# Reading a nanobody interface, swap by swap

The target is a cell wall-binding protein from Dorea formicigenerans, possibly a single domain of it: MKTGAFWIDRKGYLAEADGSIVNCKNSWYYMKSNQKWYYFDENGSFVADKIINLDSVEYYLSYNGEL

The starting binder is a nanobody: QVQLQESGGGLVQAGGSLRLSCAASGNTSRIILMGWYRQAPGKERELVASILRPGATNYADSVKGRFTISRDNAKNTVYLQMNSLKPEDTAVYYCAALDSYSARIRGGGIDGYPYWGQGTQVTVSS

Folding the sequences together gives this model.
């Protein structure tokens, strides 16, 4: 059972401690197990290793997708 | 530089309500995350609730359904509405703010927050 952040075919997935997969699009998600925020794009993939701009404010997502 | 000032703490009986305020002043334009943390005697400081600049919120499981975090952008103020208070909610409550630069350099967790208020005491009697 996978937990945490992982990749399948270049799509980023986030699994909670119980193994459930986060299902978010174009939205922020707080993961309680590691106390980190993630951002999911329009395809439902977490954004990683990237600066995104939302309403003229920049957010850096780390290589693991963490804010 | 950002300054945070908490208010609204006090003594209340179990089952009661309080509303905490955190007014931010100074160079607030880059603040991306604000949160409420609490620390009871002999315990580590723990997250209560946080709110991202776009409005997404998060709550500790122990307060979910009882506490509501909100933000008034016009006043640069974040609120914590605390309902159905229990004796275990007794703690010093701290407001914290995270700017985009600090998040990039230090991360978005508790250790990344560069700005903290002085704390406001909340005491819930049984």
């Amino acid at each position: 059972m996978k937990t945490g952040a992982f990749w399948i075919d270049r799509k980023g997935y986030l699994a909670e401690a119980d193994g459930s997969i986060v299902n978010c699009k174009n939205s922020w998600y707080y993961m309680k197990s590691n106390q980190k925020w993630y951002y999911f794009d329009e395809n439902g993939s977490f954004v990683a290793d990237k600066i995104i701009n939302l309403d003229s404010v920049e957010y850096y997502l780390s290589y693991n997708g963490e804010l | 530089q950002v300054q945070l000032q908490e208010s609204g703490g006090g003594l209340v009986q179990a089952g009661g309500s309080l509303r905490l305020s955190c007014a931010a002043s100074g160079n607030t334009s880059r603040i991306i995350l604000m949160g409420w943390y609490r620390q009871a005697p002999g315990k580590e400081r723990e997250l209560v609730a946080s709110i991202l600049r776009p409005g997404a919120t998060n709550y500790a499981d122990s307060v979910k359904g009882r506490f509501t975090i909100s933000r008034d952008n016009a006043k640069n103020t974040v609120y914590l509405q605390m309902n159905s208070l229990k004796p275990e909610d007794t703690a010093v409550y701290y407001c914290a703010a995270l700017d985009s630069y600090s998040a990039r350099i230090r991360g978005g967790g508790i250790d990344g927050y560069p700005y903290w208020g002085q704390g406001t005491q909340v005491t819930v009697s049984s």

Residues are numbered sequentially along each chain, not by an antibody scheme. The target's site consists mostly of strands, rich in aromatics (Trp28, Tyr30, Trp37, Tyr59, Tyr60) and aliphatics (Ile51, Val57), with Lys32 and Leu67 in loops. The nanobody engages it mainly through its CDR loops. All structures and outcomes here are computer predictions, not measurements.

## 1. R30M+A103S

Problem: How does the starting design respond to R30M in CDR1 and A103S in CDR3?

Solution: The mutant is a better predicted binder and becomes the running best. Neither old residue has a steady contact, whereas Met30 grazes target Ser56 and Ser103 grazes target Leu67. Binder Lys64 also no longer sits near target Lys32, which may ease charge repulsion. Neither swap can be credited alone.

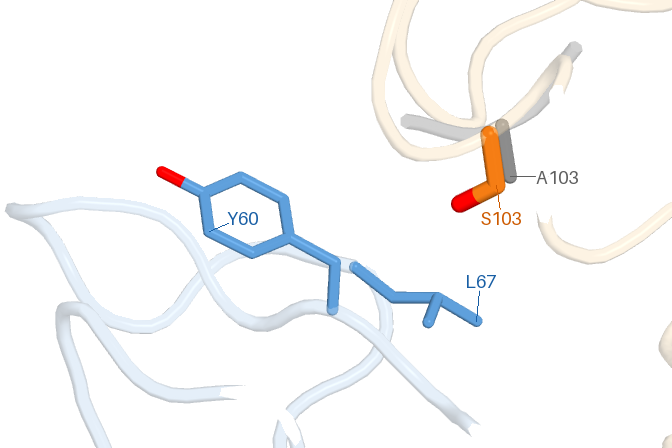
A103S is shown near target Tyr60 and Leu67, with the old side chain gray, the new one orange and target residues blue. Only one of the repeated predictions is pictured each time, with dashes for its possible hydrogen bonds; the text follows the consensus of the predictions, so the two can differ.

## 2. P54D+S103A

Problem: What follows from P54D+S103A, in CDR2 and CDR3?

Solution: The pair is predicted to destabilize the complex greatly. Binder Pro54 rests against target Trp28 and Tyr59; aspartate hydrogen-bonds to them instead, perhaps too little return for placing a charge among aromatic rings. Ala103 loses the light touch on target Leu67.

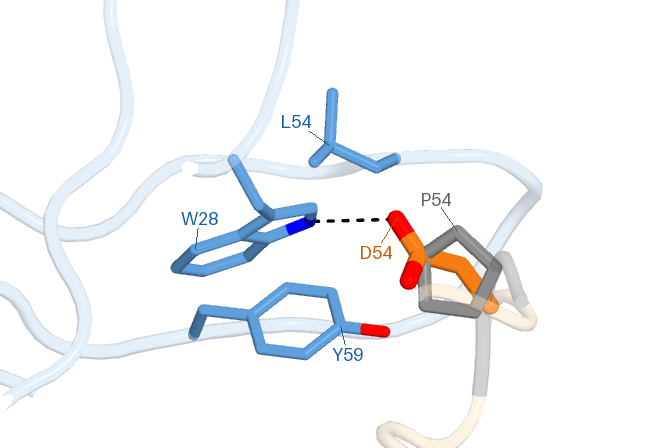
P54D is shown with target Trp28, Leu54 and Tyr59.

## 3. P54R+R104K

Problem: How does P54R+R104K compare with the running best?

Solution: It comes out behind in the prediction. Binder Arg54 leaves the target's aromatics for its Leu54 and a salt bridge with its Asp55. Lys104 keeps arginine's contact with target Tyr60 but not Ile51. The new bridge apparently cannot repay the lost packing.

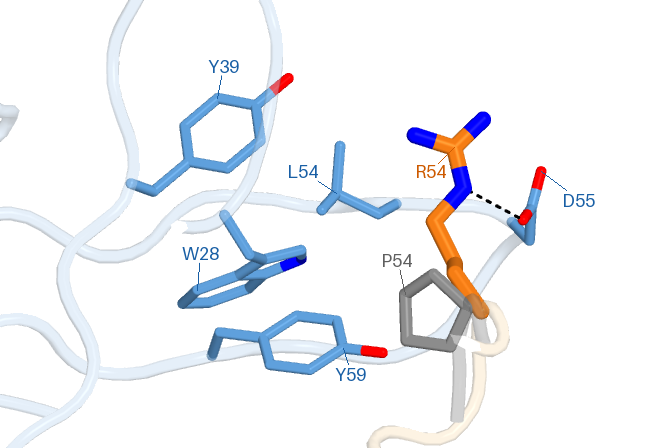
P54R is shown with target Trp28, Tyr39, Leu54, Asp55 and Tyr59.

## 4. P54D+N58P

Problem: What does P54D+N58P do within CDR2?

Solution: It is predicted to be severely damaging, with no reliable pose. In the running best, these positions cover target Trp28, Tyr59, Tyr30 and Trp37. Proline at 58 might also distort the binder's backbone.

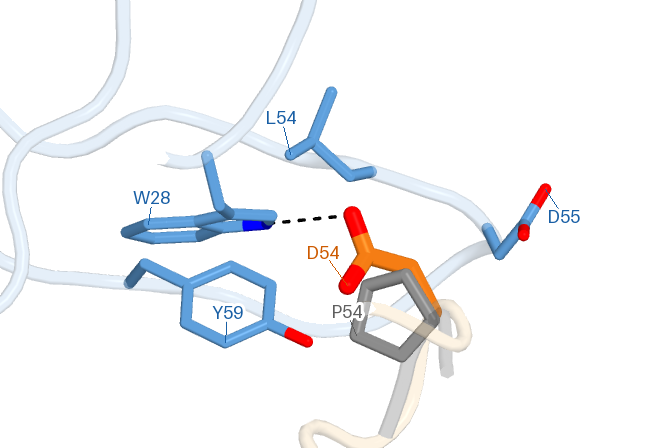
P54D is shown with target Trp28, Leu54, Asp55 and Tyr59.

## 5. S100G+G108R

Problem: How does CDR3 take S100G+G108R?

Solution: The mutant is a poorer predicted binder. Position 100 brushes target Glu58 either way. Binder Gly108 makes a backbone-to-backbone hydrogen bond with target Leu67, whereas arginine loses it and brings positive charge near target Lys36, a plausible double cost.

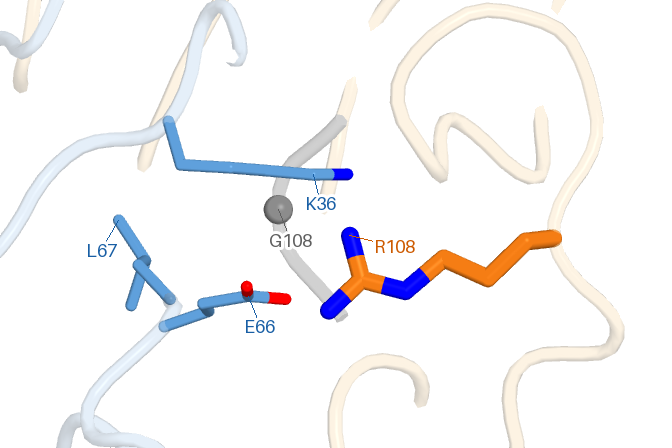
G108R is shown near target Lys36, Glu66 and Leu67, with the old binder laid onto the new pose.

## 6. N58S+G107E

Problem: What is the effect of N58S in CDR2 with G107E in CDR3?

Solution: The pair is predicted to be advantageous and joins the running best. The smaller Ser58 still sits against target Tyr30 and Trp37, while Glu107 gives up glycine's faint contact with target Leu67. Binder Met30, Leu33 and Leu47 gain packing on target Val57, Leu67 and Tyr30 respectively, while binder Ile32 leaves Leu67 and Pro54 loosens its hold. The benefit may come from this reseating.

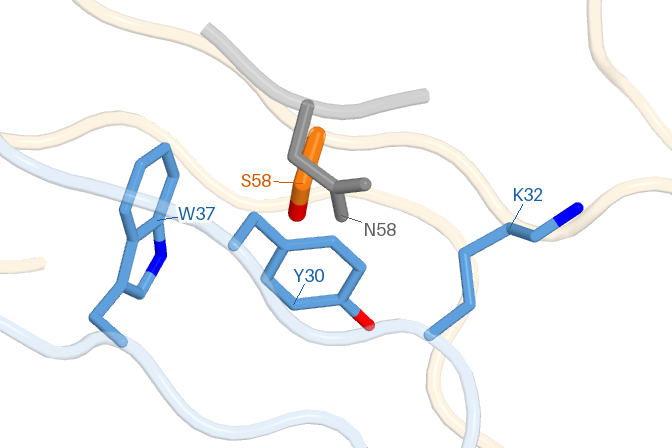
N58S is shown with target Tyr30, Lys32 and Trp37.

## 7. S103F+R106T

Problem: Where does S103F+R106T in CDR3 leave the design?

Solution: It falls far behind in the prediction. In the running best, Ser103 now hydrogen-bonds to the backbone of target Tyr60, and Arg106 lies against that residue. Phe103 trades the bond for packing on target Ile51 and Tyr60, while Thr106 has no steady contact. Binder Ser100 also loses its bond to target Glu58's backbone.

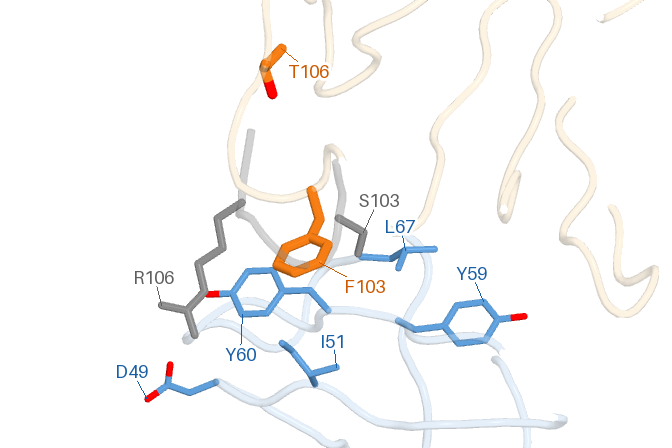
S103F+R106T is shown with target Asp49, Ile51, Tyr59, Tyr60 and Leu67.

## 8. L52G+S103D

Problem: What happens with L52G+S103D?

Solution: The mutant is a much poorer predicted binder, and its placement is uncertain. Glycine removes the side chain with which binder Leu52 covers target Trp28 and Trp37. Aspartate puts a charge where Ser103 bonds to the target backbone. Either could be responsible.

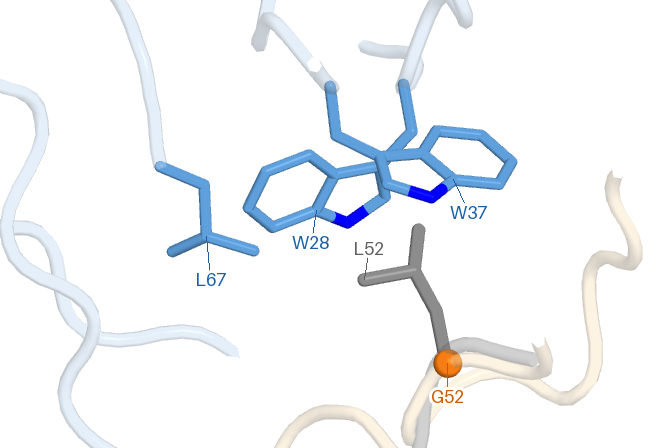
L52G is shown near target Trp28, Trp37 and Leu67, with the mutant laid onto the earlier pose.

## 9. S58E+S103M

Problem: How do two longer side chains fare in S58E+S103M?

Solution: They are predicted to destabilize the complex strongly. Binder Glu58 still meets target Tyr30 and Trp37. Met103 lies against target Tyr60 and Leu67 but lacks serine's hydroxyl, and both Ser100's and Ser103's bonds to the target backbone disappear. Added packing seems an inadequate substitute.

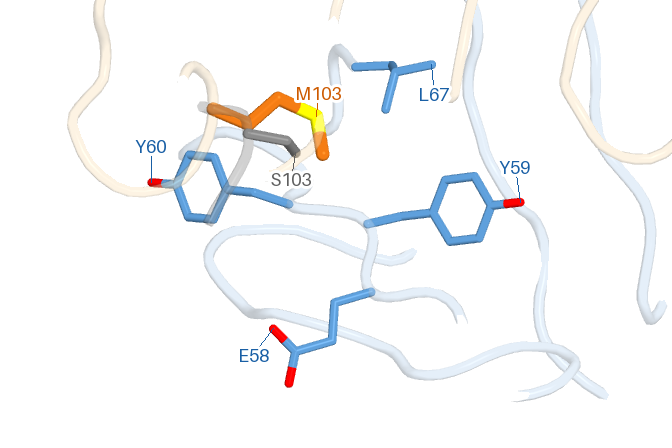
S103M is shown with target Glu58, Tyr59, Tyr60 and Leu67.

## 10. S58A+R104F

Problem: What comes of the less polar pair S58A+R104F?

Solution: It is predicted to be damaging. Ala58 preserves the contacts with target Tyr30 and Trp37. Binder Arg104 now forms a salt bridge with target Glu58, which phenylalanine abandons for target Ile51. That loss may matter, as may binder Leu33 and Leu98 slipping off target Leu67.

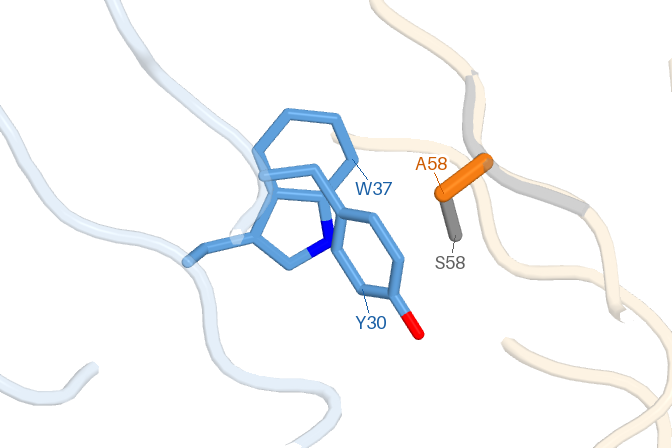
S58A is shown with target Tyr30 and Trp37.

## 11. S100H+R106Y

Problem: What do two rings, S100H+R106Y, do to CDR3?

Solution: The mutant lands far behind in the prediction and has no dependable pose. The swaps replace Ser100, bonded to target Glu58's backbone, and Arg106, resting on target Tyr60. The rings may not fit these roles.

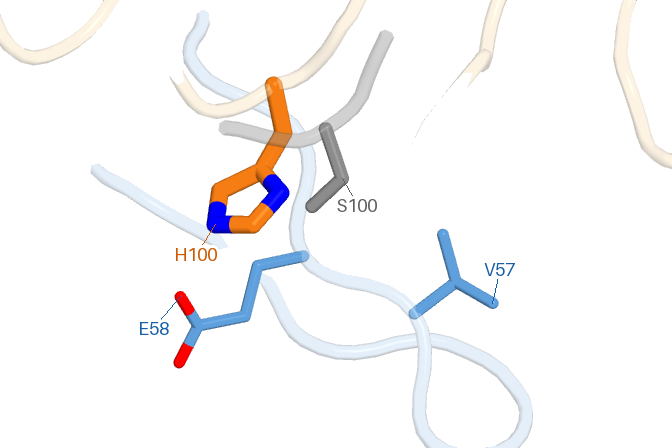
S100H is shown with target Val57 and Glu58.

## 12. S100Q+D111W

Problem: How does S100Q+D111W in CDR3 compare?

Solution: It is a far poorer predicted binder. Gln100 lies against target Glu58 without serine's backbone bond, possibly because it is too long. Position 111 only skims target Lys36 before and after, so contacts say little about the tryptophan.

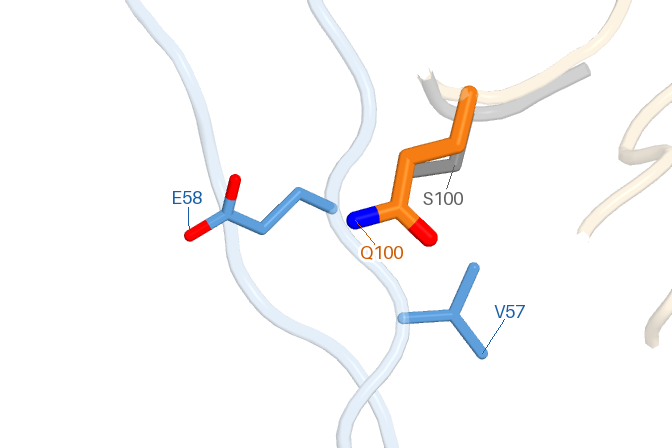
S100Q is shown with target Val57 and Glu58.

## 13. L52K+R53G

Problem: What follows from the neighboring CDR2 swaps L52K+R53G?

Solution: They are predicted to be highly damaging, and no convincing pose emerges. Lysine brings charge to Leu52's seat on target Trp28 and Trp37, and glycine removes Arg53's packing on target Val57. Both plausibly undermine a nonpolar contact.

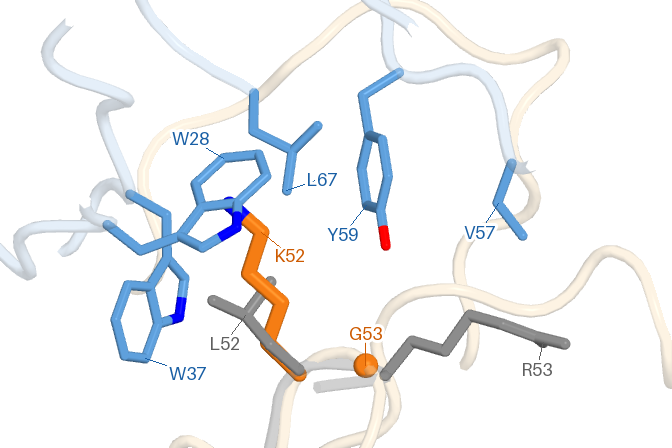
L52K+R53G is shown near target Trp28, Trp37, Val57, Tyr59 and Leu67, with the mutant laid onto the earlier pose.

## 14. R53K+P54D

Problem: How does CDR2 respond to R53K+P54D?

Solution: The pair is predicted to destabilize the complex sharply. Lys53 stays on target Val57, though binder Met30 leaves it. Asp54 hydrogen-bonds to target Trp28, which proline now only grazes. Aspartate here accompanies a large predicted loss with three different partners, making it the likelier cause.

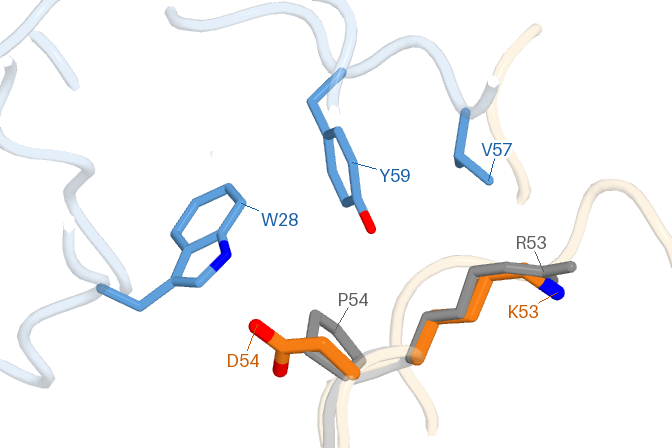
R53K+P54D is shown with target Trp28, Val57 and Tyr59.

## 15. L98Y+R106Y

Problem: What do two tyrosines, L98Y+R106Y, bring to CDR3?

Solution: The mutant comes out far behind in the prediction. Binder Leu98 contacts target Leu67 and Arg106 contacts target Tyr60, but neither tyrosine finds a steady partner. Ser100's backbone bond also goes, suggesting a displaced loop.

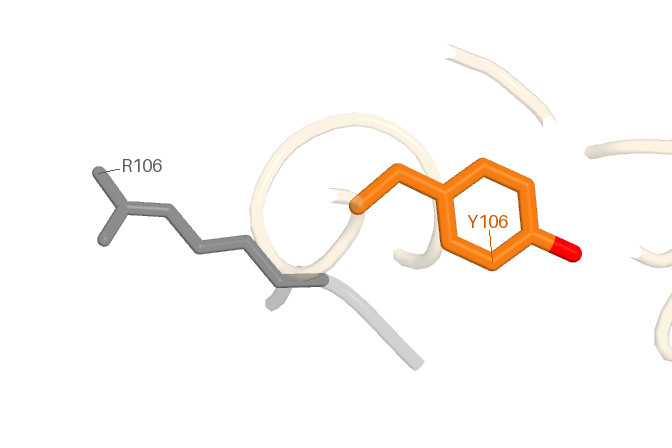
R106Y is shown with the old binder laid onto the new pose and no target residue close enough to draw.

## 16. S100H+S103V

Problem: What happens when S100H+S103V replaces two CDR3 serines?

Solution: The result is a much poorer predicted binder. His100 still hydrogen-bonds to target Glu58 and Val103 rests on target Tyr60, but both bonds to the target backbone are gone. Binder Met30, Leu33 and Leu98 lose their packing too, perhaps because the bulkier residues shift the nanobody.

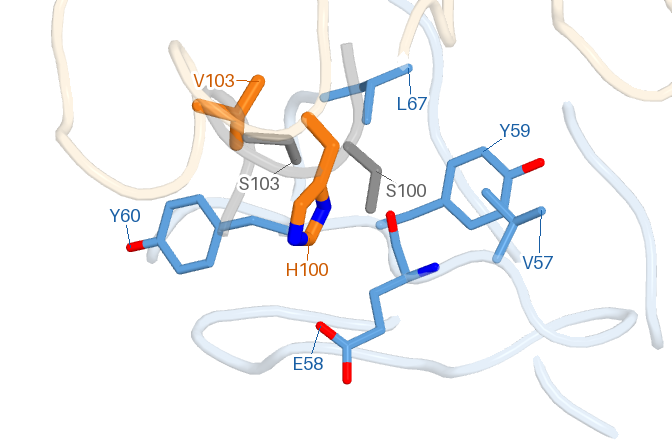
S100H+S103V is shown with target Val57, Glu58, Tyr59, Tyr60 and Leu67.

## 17. S50N+R104L

Problem: How does S50N+R104L, spanning CDR2 and CDR3, fare?

Solution: It is predicted to destabilize the complex. Asn50 keeps serine's hydrogen bond to target Trp37 and adds packing. Leu104 touches target Ile51 and Glu58 but cannot form arginine's salt bridge, a likely cost. Binder Leu33, Leu47 and Leu98 also lose packing.

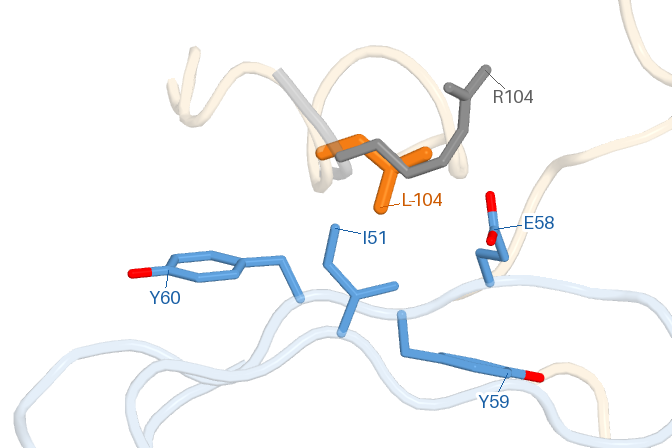
R104L is shown with target Ile51, Glu58, Tyr59 and Tyr60.

## 18. L52F+A56L

Problem: What does the larger hydrophobic pair L52F+A56L do in CDR2?

Solution: It is predicted to be very damaging, leaving the pose unresolved. Binder Leu52 and Ala56 both already press on target Trp37, so extra bulk may simply not fit.

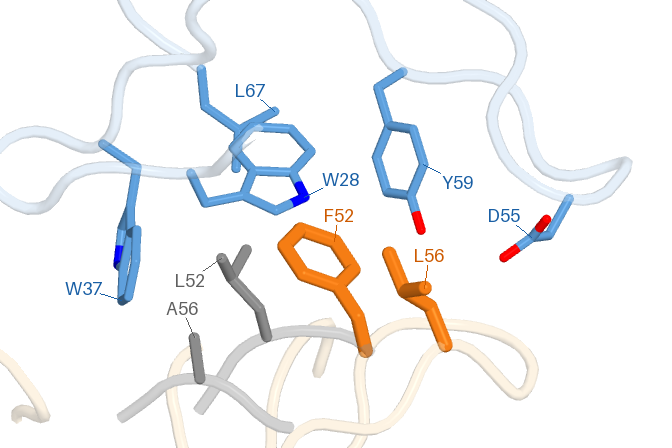
L52F+A56L is shown with target Trp28, Trp37, Asp55, Tyr59 and Leu67.

## What this target wants

The best design carries R30M+N58S+A103S+G107E. It is a far better predicted binder than the start, with a moderately confident modelled interface.

Its sequence is: QVQLQESGGGLVQAGGSLRLSCAASGNTSMIILMGWYRQAPGKERELVASILRPGATSYADSVKGRFTISRDNAKNTVYLQMNSLKPEDTAVYYCAALDSYSSRIREGGIDGYPYWGQGTQVTVSS

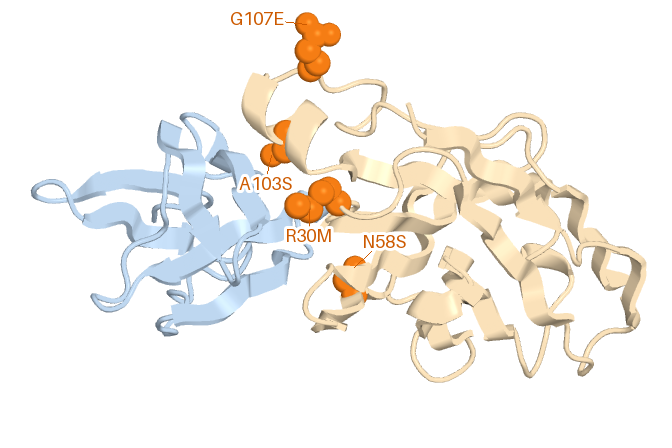
The final complex is shown with the target pale blue, the binder pale orange and the changed side chains as orange spheres.

Because swaps come in pairs, preferences at single positions are inferences. Against target Trp28, Tyr30 and Trp37, the predictions favor modest, uncharged binder residues: Leu52, Ala56 and Ser58, with Ser50 hydrogen-bonding to Trp37 and Pro54 nearby. Binder Met30 and Arg53 cover target Val57, while Leu33 and Leu98 cover target Leu67. Binder Ile32 rests on target Tyr59, Leu47 on target Tyr30, and Asp61 pairs with target Lys32.

In CDR3, the predictions favor small hydroxyl side chains at 100 and 103 to bond with the backbone of target Glu58 and Tyr60. They also favor arginines at 104 and 106, the first pairing with Glu58 and the second lying on Tyr60.

They disfavor charge at binder position 54, replacing Leu52 with glycine, lysine or phenylalanine, positive charge near target Lys36, and bulk that trades backbone hydrogen bonds for packing.